Side-chain substitutions in an antibody Fv directed at ribosome-binding factor A

The target is ribosome-binding factor A, whose residues appear without a prefix: MRDGIETKSQRLLRIEHEIVRELSEILRAELKDPRVGFVTLLSCDVSPDLRSAVVHASPLGDARATAATMKGLQSAAGFLSTALGKRIHTRRTPSLTFVRDESIAQGVRVTTMIDEVVRRDERKAHGE

The starting Fv, with heavy (H:) and light (L:) chains each numbered sequentially, is: VH: QVQLQQSGPDVVRPGVSVKISCKGSGYTFTKYGMHWVKQSHAKSLEWIGVINTGNGNTKYNQKFKGKAAITVDKSSSTAYLELARLTSEDSAIYYCASSKGPRAMLYWGQGTSVTVSS VL: DIVLTQSPATLSVTPGDSVSLSCRASQTISVNLHWYQQKSHESPRLLIKYAKIRVSGIPSRFSGSGSGTDFTLSINSVETEDFGMYFCQQNKSYPYTFGAGTKLELK

This is the structural model for those sequences.
Amino acid sequence: MRDGIETKSQRLLRIEHEIVRELSEILRAELKDPRVGFVTLLSCDVSPDLRSAVVHASPLGDARATAATMKGLQSAAGFLSTALGKRIHTRRTPSLTFVRDESIAQGVRVTTMIDEVVRRDERKAHGE
Amino acid sequence: QVQLQQSGPDVVRPGVSVKISCKGSGYTFTKYGMHWVKQSHAKSLEWIGVINTGNGNTKYNQKFKGKAAITVDKSSSTAYLELARLTSEDSAIYYCASSKGPRAMLYWGQGTSVTVSS
Amino acid sequence: DIVLTQSPATLSVTPGDSVSLSCRASQTISVNLHWYQQKSHESPRLLIKYAKIRVSGIPSRFSGSGSGTDFTLSINSVETEDFGMYFCQQNKSYPYTFGAGTKLELK
């Protein structure tokens, strides 16, 4: 689905999808901040010059837990950007800003990275 | 091409209600939130509220509770703003605007002028 | 409610000038600040989302900066089609709120 009248290049769209995928793996595997609870990264918007990315996140939990998760993500933004840079093949690694996305709470279903990880693990278990 | 087409201008007497329509085309209507924004003659913009066009859930600016009602008809891809018990303070241009979830309002309707004659 | 204060109220300029428009929030809104242009008799047009991400199709002379409470929209070498109103808007907390606007006009 296109984002309104904004016309993004296929390359920019692929970079945005790659960033969300890789950050989700980094969160699961490498981030050890106790403030960060369960969170799903939904999408991101990357500036055309690749300097900035706004990552839309959906934390799970009550108001206290979700606020703590968002604070932890913001505190870790530098670490996450550095780790991302080791995984993507772009000339510039964007600075990261995490914003809370309430799409799930509003009943709008989005594809989640958790579903993708589960499908990958199931495929590996069955000898994909 | 994405388009939000609003109903034409209304001139009404105090105390009645009006219902403004906003028809979306060129995109999957039920996957975007629909916002309503008031612009008074002082040029200020006020957010009235938003409806999730897929499930009908709404969130209102408390200032407009009891004044505004936002609804949607999914079959016609049309959102509505109903304004009750109009006074001269309700005279304004009303815009619909779409966003993907709680994000920036990317598409805007052309606006609907409501004039409440005293 | 989060109050957004825009300054100046009016900027009078000659085409070719570079200008900066200010938006200050009454509390931190992180990067949840968006900029709209509204020309006479038109609906608002989204220019910049999330403080600094220019919407595709918007001329590169428009840029945004800031986070927290202080935000700036910059127009490098103003063109005649740029005259009009500029509004900031926050979506950090409900209700969403707008600034009162800055009018950019020909000197």

All structures and outcomes here are computed, so designs are judged by their predicted interfaces and not by measured affinities.

Trial 1. H:L106→I in CDR-H3, together with L:S56→D in CDR-L2, scores about level with the starting design, which remains the running best. The isoleucine gives up the leucine's marginal contact with the target's N-terminal region. The serine lies against E6 and hydrogen-bonds to the T7 backbone, whereas the aspartate meets T7 and K8 and bonds to the K8 backbone. The pose shifts and the L:K49 salt bridge to E6 disappears, so gains and losses may cancel.

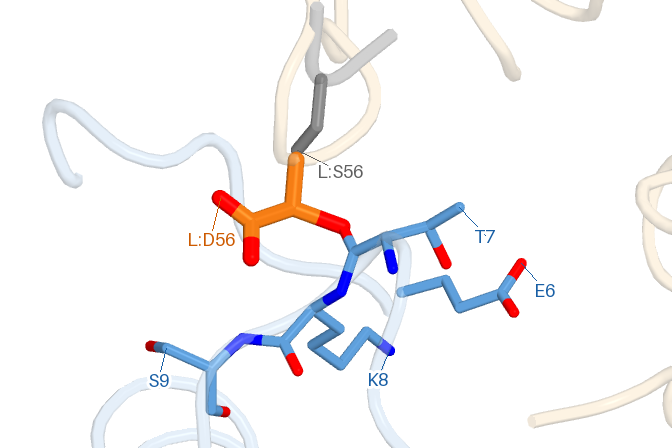
L:S56→D is shown near target E6, T7, K8 and S9, with the old side chain gray, the new one orange and target residues blue. Only one of the repeated predictions is pictured each time, with dashes for its possible hydrogen bonds; the text goes by what most predictions agree on, which may be fewer bonds.

Trial 2. H:G33→W with H:M34→I, both in CDR-H1, is expected to enhance affinity, and the pair enters the running best. Neither original residue holds a steady contact, nor does the new isoleucine. The tryptophan, however, reaches S103 and I104 in a target loop, and in the adjusted pose H:N57 hydrogen-bonds to the I104 backbone. A large ring covering hydrophobic I104 is a plausible explanation, although neither substitution is tested alone.

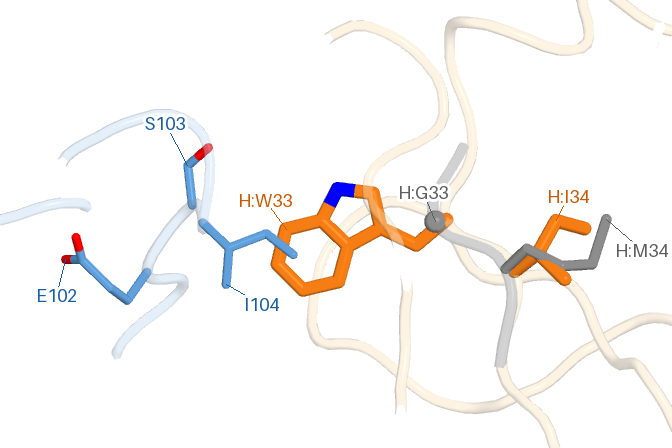
H:G33→W and H:M34→I are shown near E102, S103 and I104, with the old binder laid onto the new pose.

Trial 3. Combining L:Y50→Q in CDR-L2 with L:Y94→R in CDR-L3 scores far below the running best. No reliable binding pose is predicted, so only the former contacts can be interpreted. L:Y50 covers V54, H56 and V99 on the target's strands, while L:Y94 only grazes I104. Replacing an aromatic cover with a flexible, polar side chain may be costly, but the arginine could also contribute.

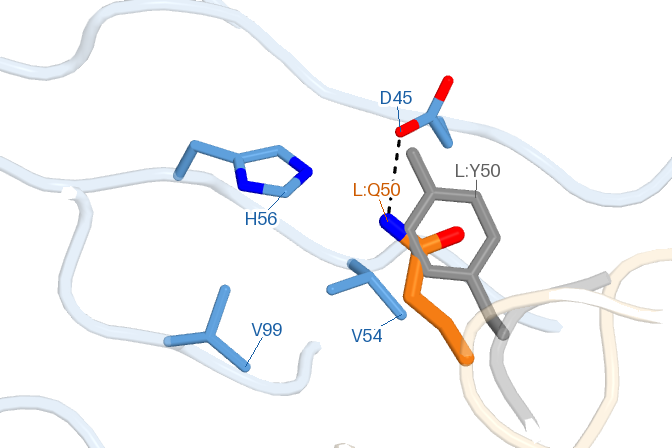
L:Y50→Q is shown with target D45, V54, H56 and V99.

Trial 4. L:S30→A in CDR-L1 is expected to reduce affinity and is set aside. Neither side chain touches the target consistently, but the pose moves and H:N57 loses its hydrogen bond to the I104 backbone. The local contacts do not explain why removing this hydroxyl matters.

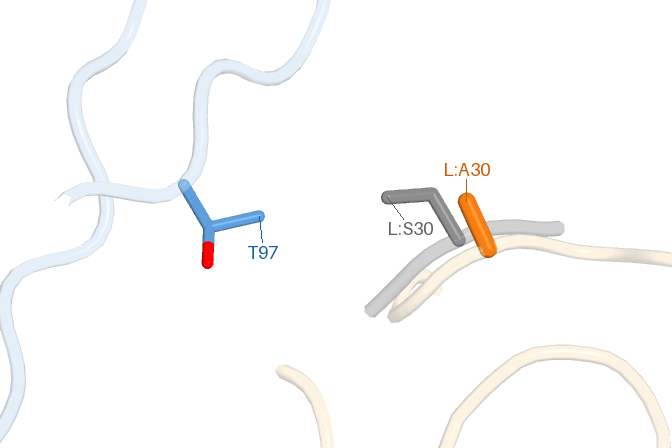
L:S30→A is shown near target T97.

Trial 5. With H:N57→Q in CDR-H2, the design scores above the running best and replaces it. The asparagine contacts I104 and hydrogen-bonds to the backbone of I104 and A105. Glutamine, longer by a methylene, keeps the I104 contact in a shifted pose but lacks those bonds. Fit against the loop may matter more than backbone bonding here, though the contacts leave the gain largely unexplained.

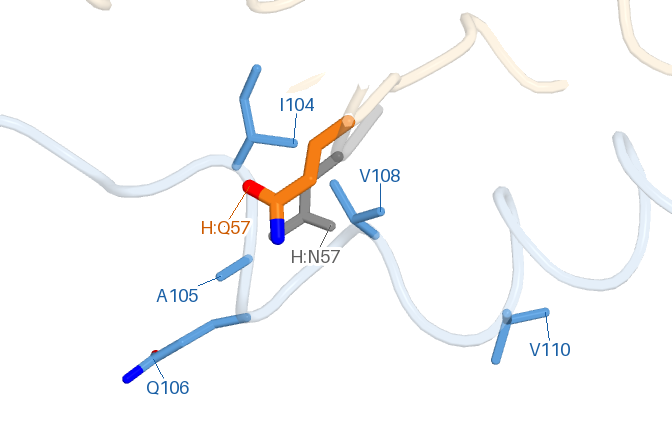
H:N57→Q is shown beside target I104, A105, Q106, V108 and V110.

Trial 6. L:I53→F in CDR-L2 scores below the running best. Isoleucine sits against S47, S52 and V54, while phenylalanine spreads over D45, V46, S47 and V54. The binder moves and gains contacts with E102 and S52, but H:V2 and H:Y107 leave I5, and L:K49 loses its salt bridge to E6. The ring may be too bulky to fit without displacing other parts of the interface.

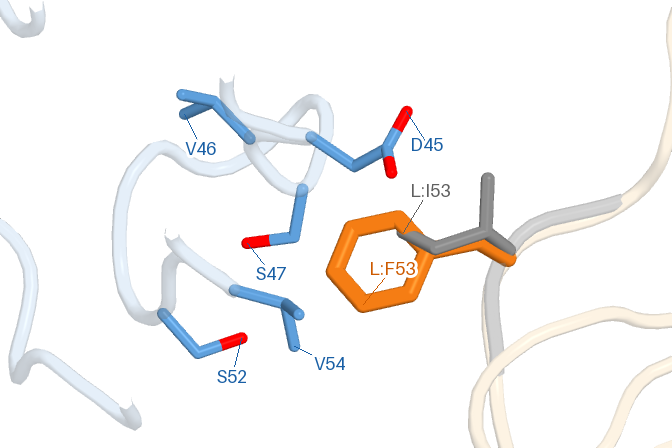
L:I53→F is shown with D45, V46, S47, S52 and V54, with the old binder laid onto the new pose.

Trial 7. H:L106→T in CDR-H3 is expected to leave affinity essentially unchanged and is not retained. Leucine rests against I5 and E6, whereas the smaller, more polar threonine only brushes I5. Together with the isoleucine of trial 1, this suggests that contact from this position adds little.

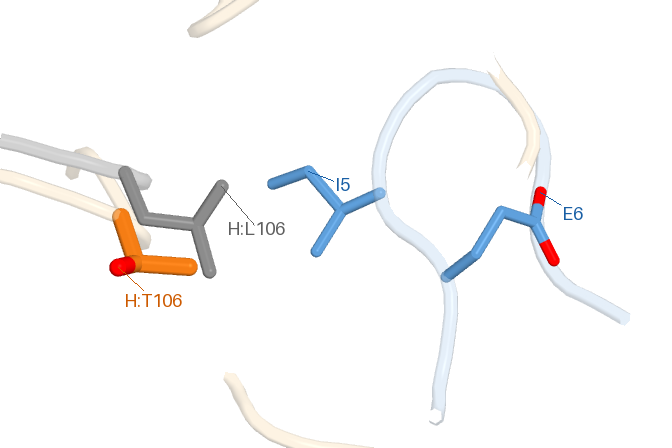
H:L106→T is shown next to target I5 and E6.

Trial 8. H:Y107→N in CDR-H3, paired with L:N32→Q in CDR-L1, is expected to enhance affinity, and both are carried forward. The tyrosine lies against I5 and hydrogen-bonds to its backbone, while its replacement makes no lasting contact. Meanwhile, the longer L:Q32 turns a glancing contact with V99 into a firm one, and the pose shifts. Coverage of the strands may be worth more than a hold on I5, but the two effects cannot be separated.

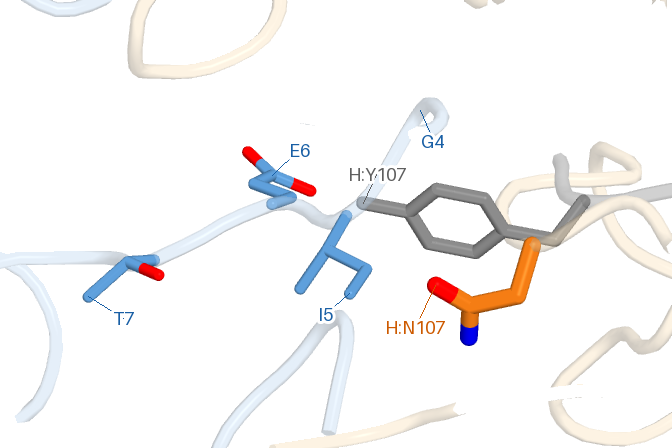
H:Y107→N is shown near target G4, I5, E6 and T7.

Trial 9. L:S56→L in CDR-L2 is expected to reduce affinity. The serine's contact with E6 gives way to a faint one between leucine and S9. Elsewhere, H:N52 reaches I104 and L:Y94 leaves E102. Since aspartate is tolerated in the paired change of trial 1, this polar stretch of the target probably suits a small polar neighbor better than a hydrophobic one.

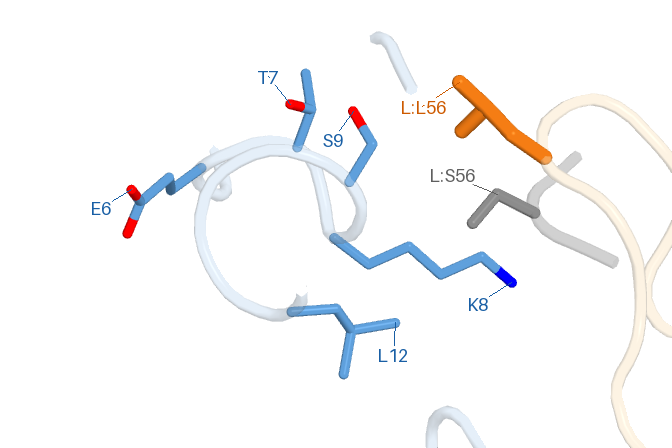
L:S56→L is shown with target E6, T7, K8, S9 and L12.

Trial 10. L:Y94→F in CDR-L3 scores on a par with the running best, which stands. Removing the hydroxyl ends the contact with E102, while H:W33 gains S103 and L:S56 bonds to the T7 backbone. The hydroxyl thus appears dispensable, although this does not show that the arginine of trial 3 is harmless.

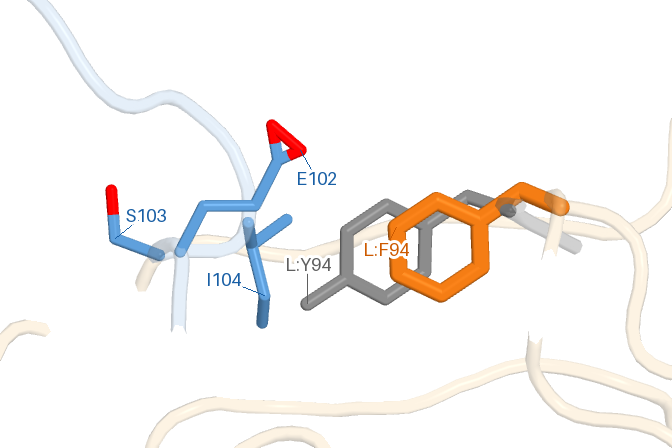
L:Y94→F is shown near target E102, S103 and I104.

Trial 11. H:P102→E in CDR-H3 scores below the running best. Proline nestles against D101 and E102. Glutamate keeps these contacts and adds hydrogen bonds involving the backbone, but it brings a negative charge close to both acidic residues. In the shifted pose, H:W33 and H:V50 release I104, and H:Q57 releases A105. Charge repulsion, loss of proline's rigidity, or both may unsettle the hold on this loop.

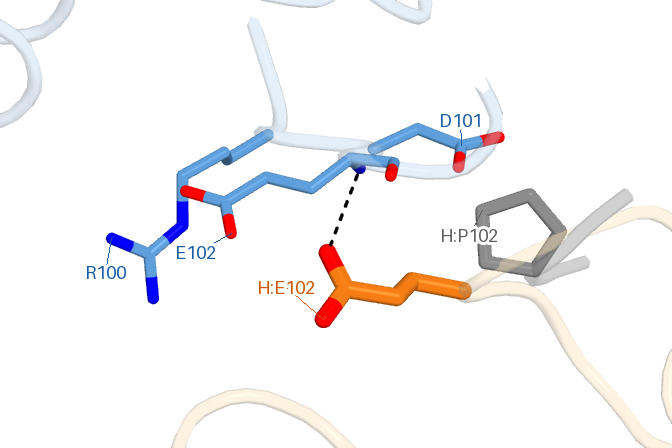
H:P102→E is shown with target R100, D101 and E102.

Trial 12. L:R54→Y in CDR-L2 is expected to reduce affinity. Arginine only skims P48, whereas tyrosine settles against it as the pose shifts. Aromatic rings often pair well with proline, so the added contact does not account for the decline.

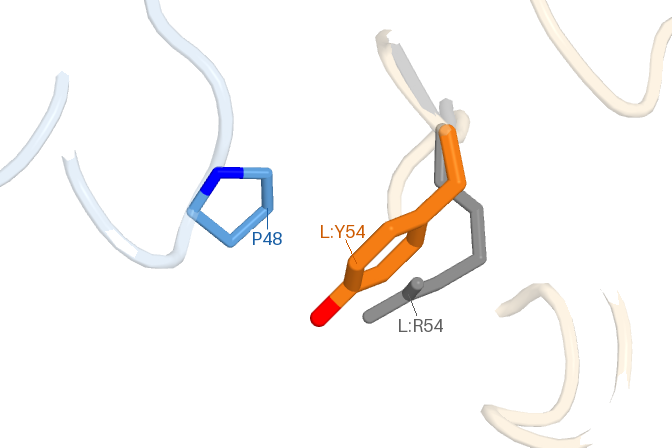
L:R54→Y is shown beside target P48.

Trial 13. Together, the CDR-H3 substitutions H:P102→E and H:R103→K score below the running best. Lysine preserves the arginine's hydrogen bond to S43 and its contact with H56, but not its salt bridge to D101. The glutamate again lies near the like charge of D101, and the same I104 and A105 contacts vanish. Because H:P102→E is unfavorable alone, the lysine's own effect remains uncertain.

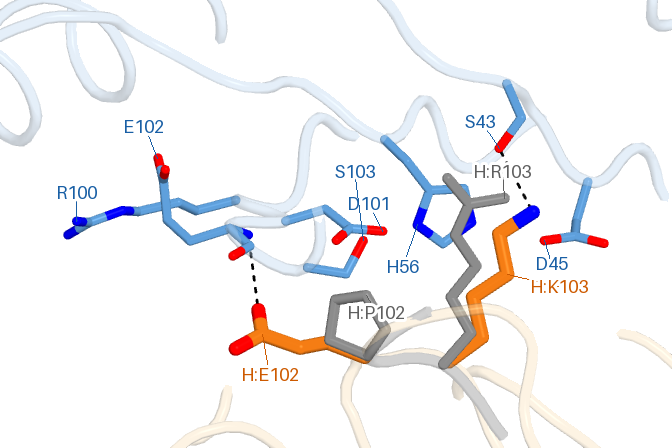
H:R103→K and H:P102→E are shown with target S43, D45, H56, R100, D101, E102 and S103.

Trial 14. L:R54→K in CDR-L2 is expected to reduce affinity. Lysine grazes E6 as well as P48, the pose moves, and L:Y94 loses E102. Since both lysine and tyrosine fare worse, positive charge alone seems insufficient. Arginine may help shape the binder's loop, but its slight target contact offers no explanation.

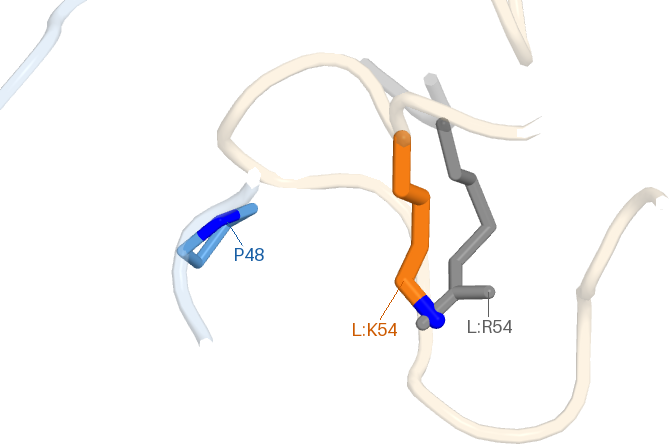
L:R54→K is shown near target P48.

Trial 15. H:P102→E in CDR-H3, combined with L:S30→N in CDR-L1, scores far below the running best. The glutamate bonds to the E102 backbone but loses proline's close fit against D101 and E102. The asparagine brushes T97, as serine does, and also F98. As the binder moves, H:V50, H:Q57 and L:Y94 lose their contacts with the target loop. The drop exceeds that for glutamate alone, suggesting, as in trial 4, that L:S30 matters despite its minimal contact.

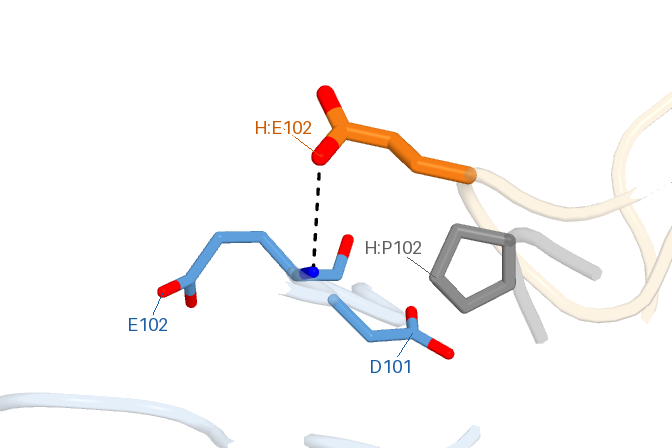
H:P102→E is shown beside target D101 and E102.

Trial 16. H:I51→Y in CDR-H2 is expected to reduce affinity. Isoleucine has a faint contact with I104, and tyrosine has no steady contact at all. The altered pose adds contacts with D3, G4 and S103, but separates H:W33, H:V50 and H:Q57 from I104 and A105. The larger side chain may disturb the binder surface that holds these residues.

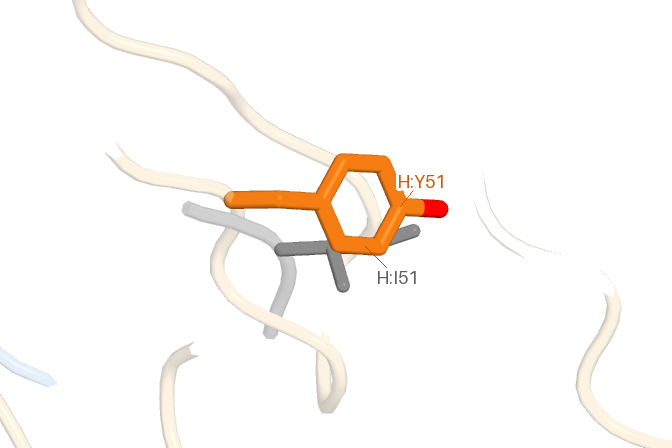
H:I51→Y is shown, with no target residue close enough to be drawn.

Trial 17. H:P102→E in CDR-H3 with L:V55→L in CDR-L2 scores below the running best. The leucine just reaches E6, where valine has no steady contact. The glutamate now forms a salt bridge to R100, yet remains near acidic D101 and E102, and the contacts of H:W33, H:V50 and H:Q57 with I104 and A105 are again lost. The favorable charge pair apparently does not compensate.

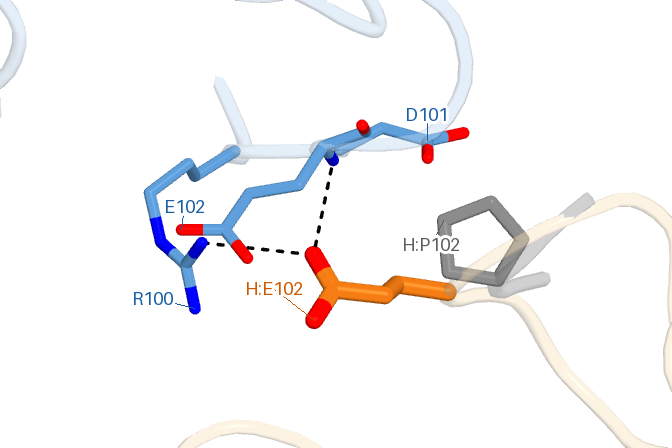
H:P102→E is shown among target R100, D101 and E102.

The best design overall is that of trial 8, carrying H:G33→W, H:M34→I, H:N57→Q, H:Y107→N and L:N32→Q. It scores far above the start, and its interface is predicted with confidence.

Its sequence is: VH: QVQLQQSGPDVVRPGVSVKISCKGSGYTFTKYWIHWVKQSHAKSLEWIGVINTGNGQTKYNQKFKGKAAITVDKSSSTAYLELARLTSEDSAIYYCASSKGPRAMLNWGQGTSVTVSS VL: DIVLTQSPATLSVTPGDSVSLSCRASQTISVQLHWYQQKSHESPRLLIKYAKIRVSGIPSRFSGSGSGTDFTLSINSVETEDFGMYFCQQNKSYPYTFGAGTKLELK

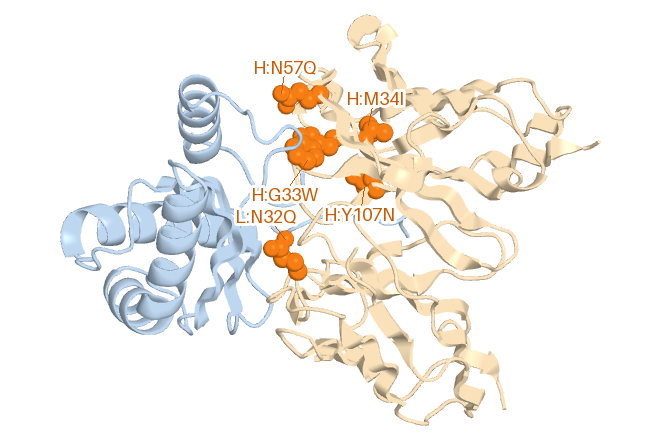
The whole final complex is shown with the target pale blue, the binder pale orange and side chains that differ from the start as orange spheres.

The predictions favor a binder that holds both the D101–A105 loop and the neighboring strands. At the loop, they favor hydrophobic cover for I104 from H:W33 and H:V50, a glutamine at H:57 reaching I104 and A105, and uncharged, rigid H:P102 against D101 and E102. H:R103 links the two regions, pairing its charge with D101 while contacting S43 and H56. On the strands, the favored arrangement places aromatic L:Y50 over V54 and H56, aliphatic L:I53 against D45, S47 and V54, L:Q32 at V99 and L:V31 at T97, with framework L:K49 forming a salt bridge to D45. Near E6, a small polar residue suits L:56, while H:106 is tolerant.

The predictions disfavor glutamate at H:102, aromatic bulk at H:51 or L:53, leucine at L:56, and changing L:Y50 and L:Y94 together to glutamine and arginine. They also favor keeping L:S30 and L:R54 despite their scant contacts. Added hydrogen bonds or salt bridges bring no net predicted benefit here when the hold on I104 and A105 is loosened.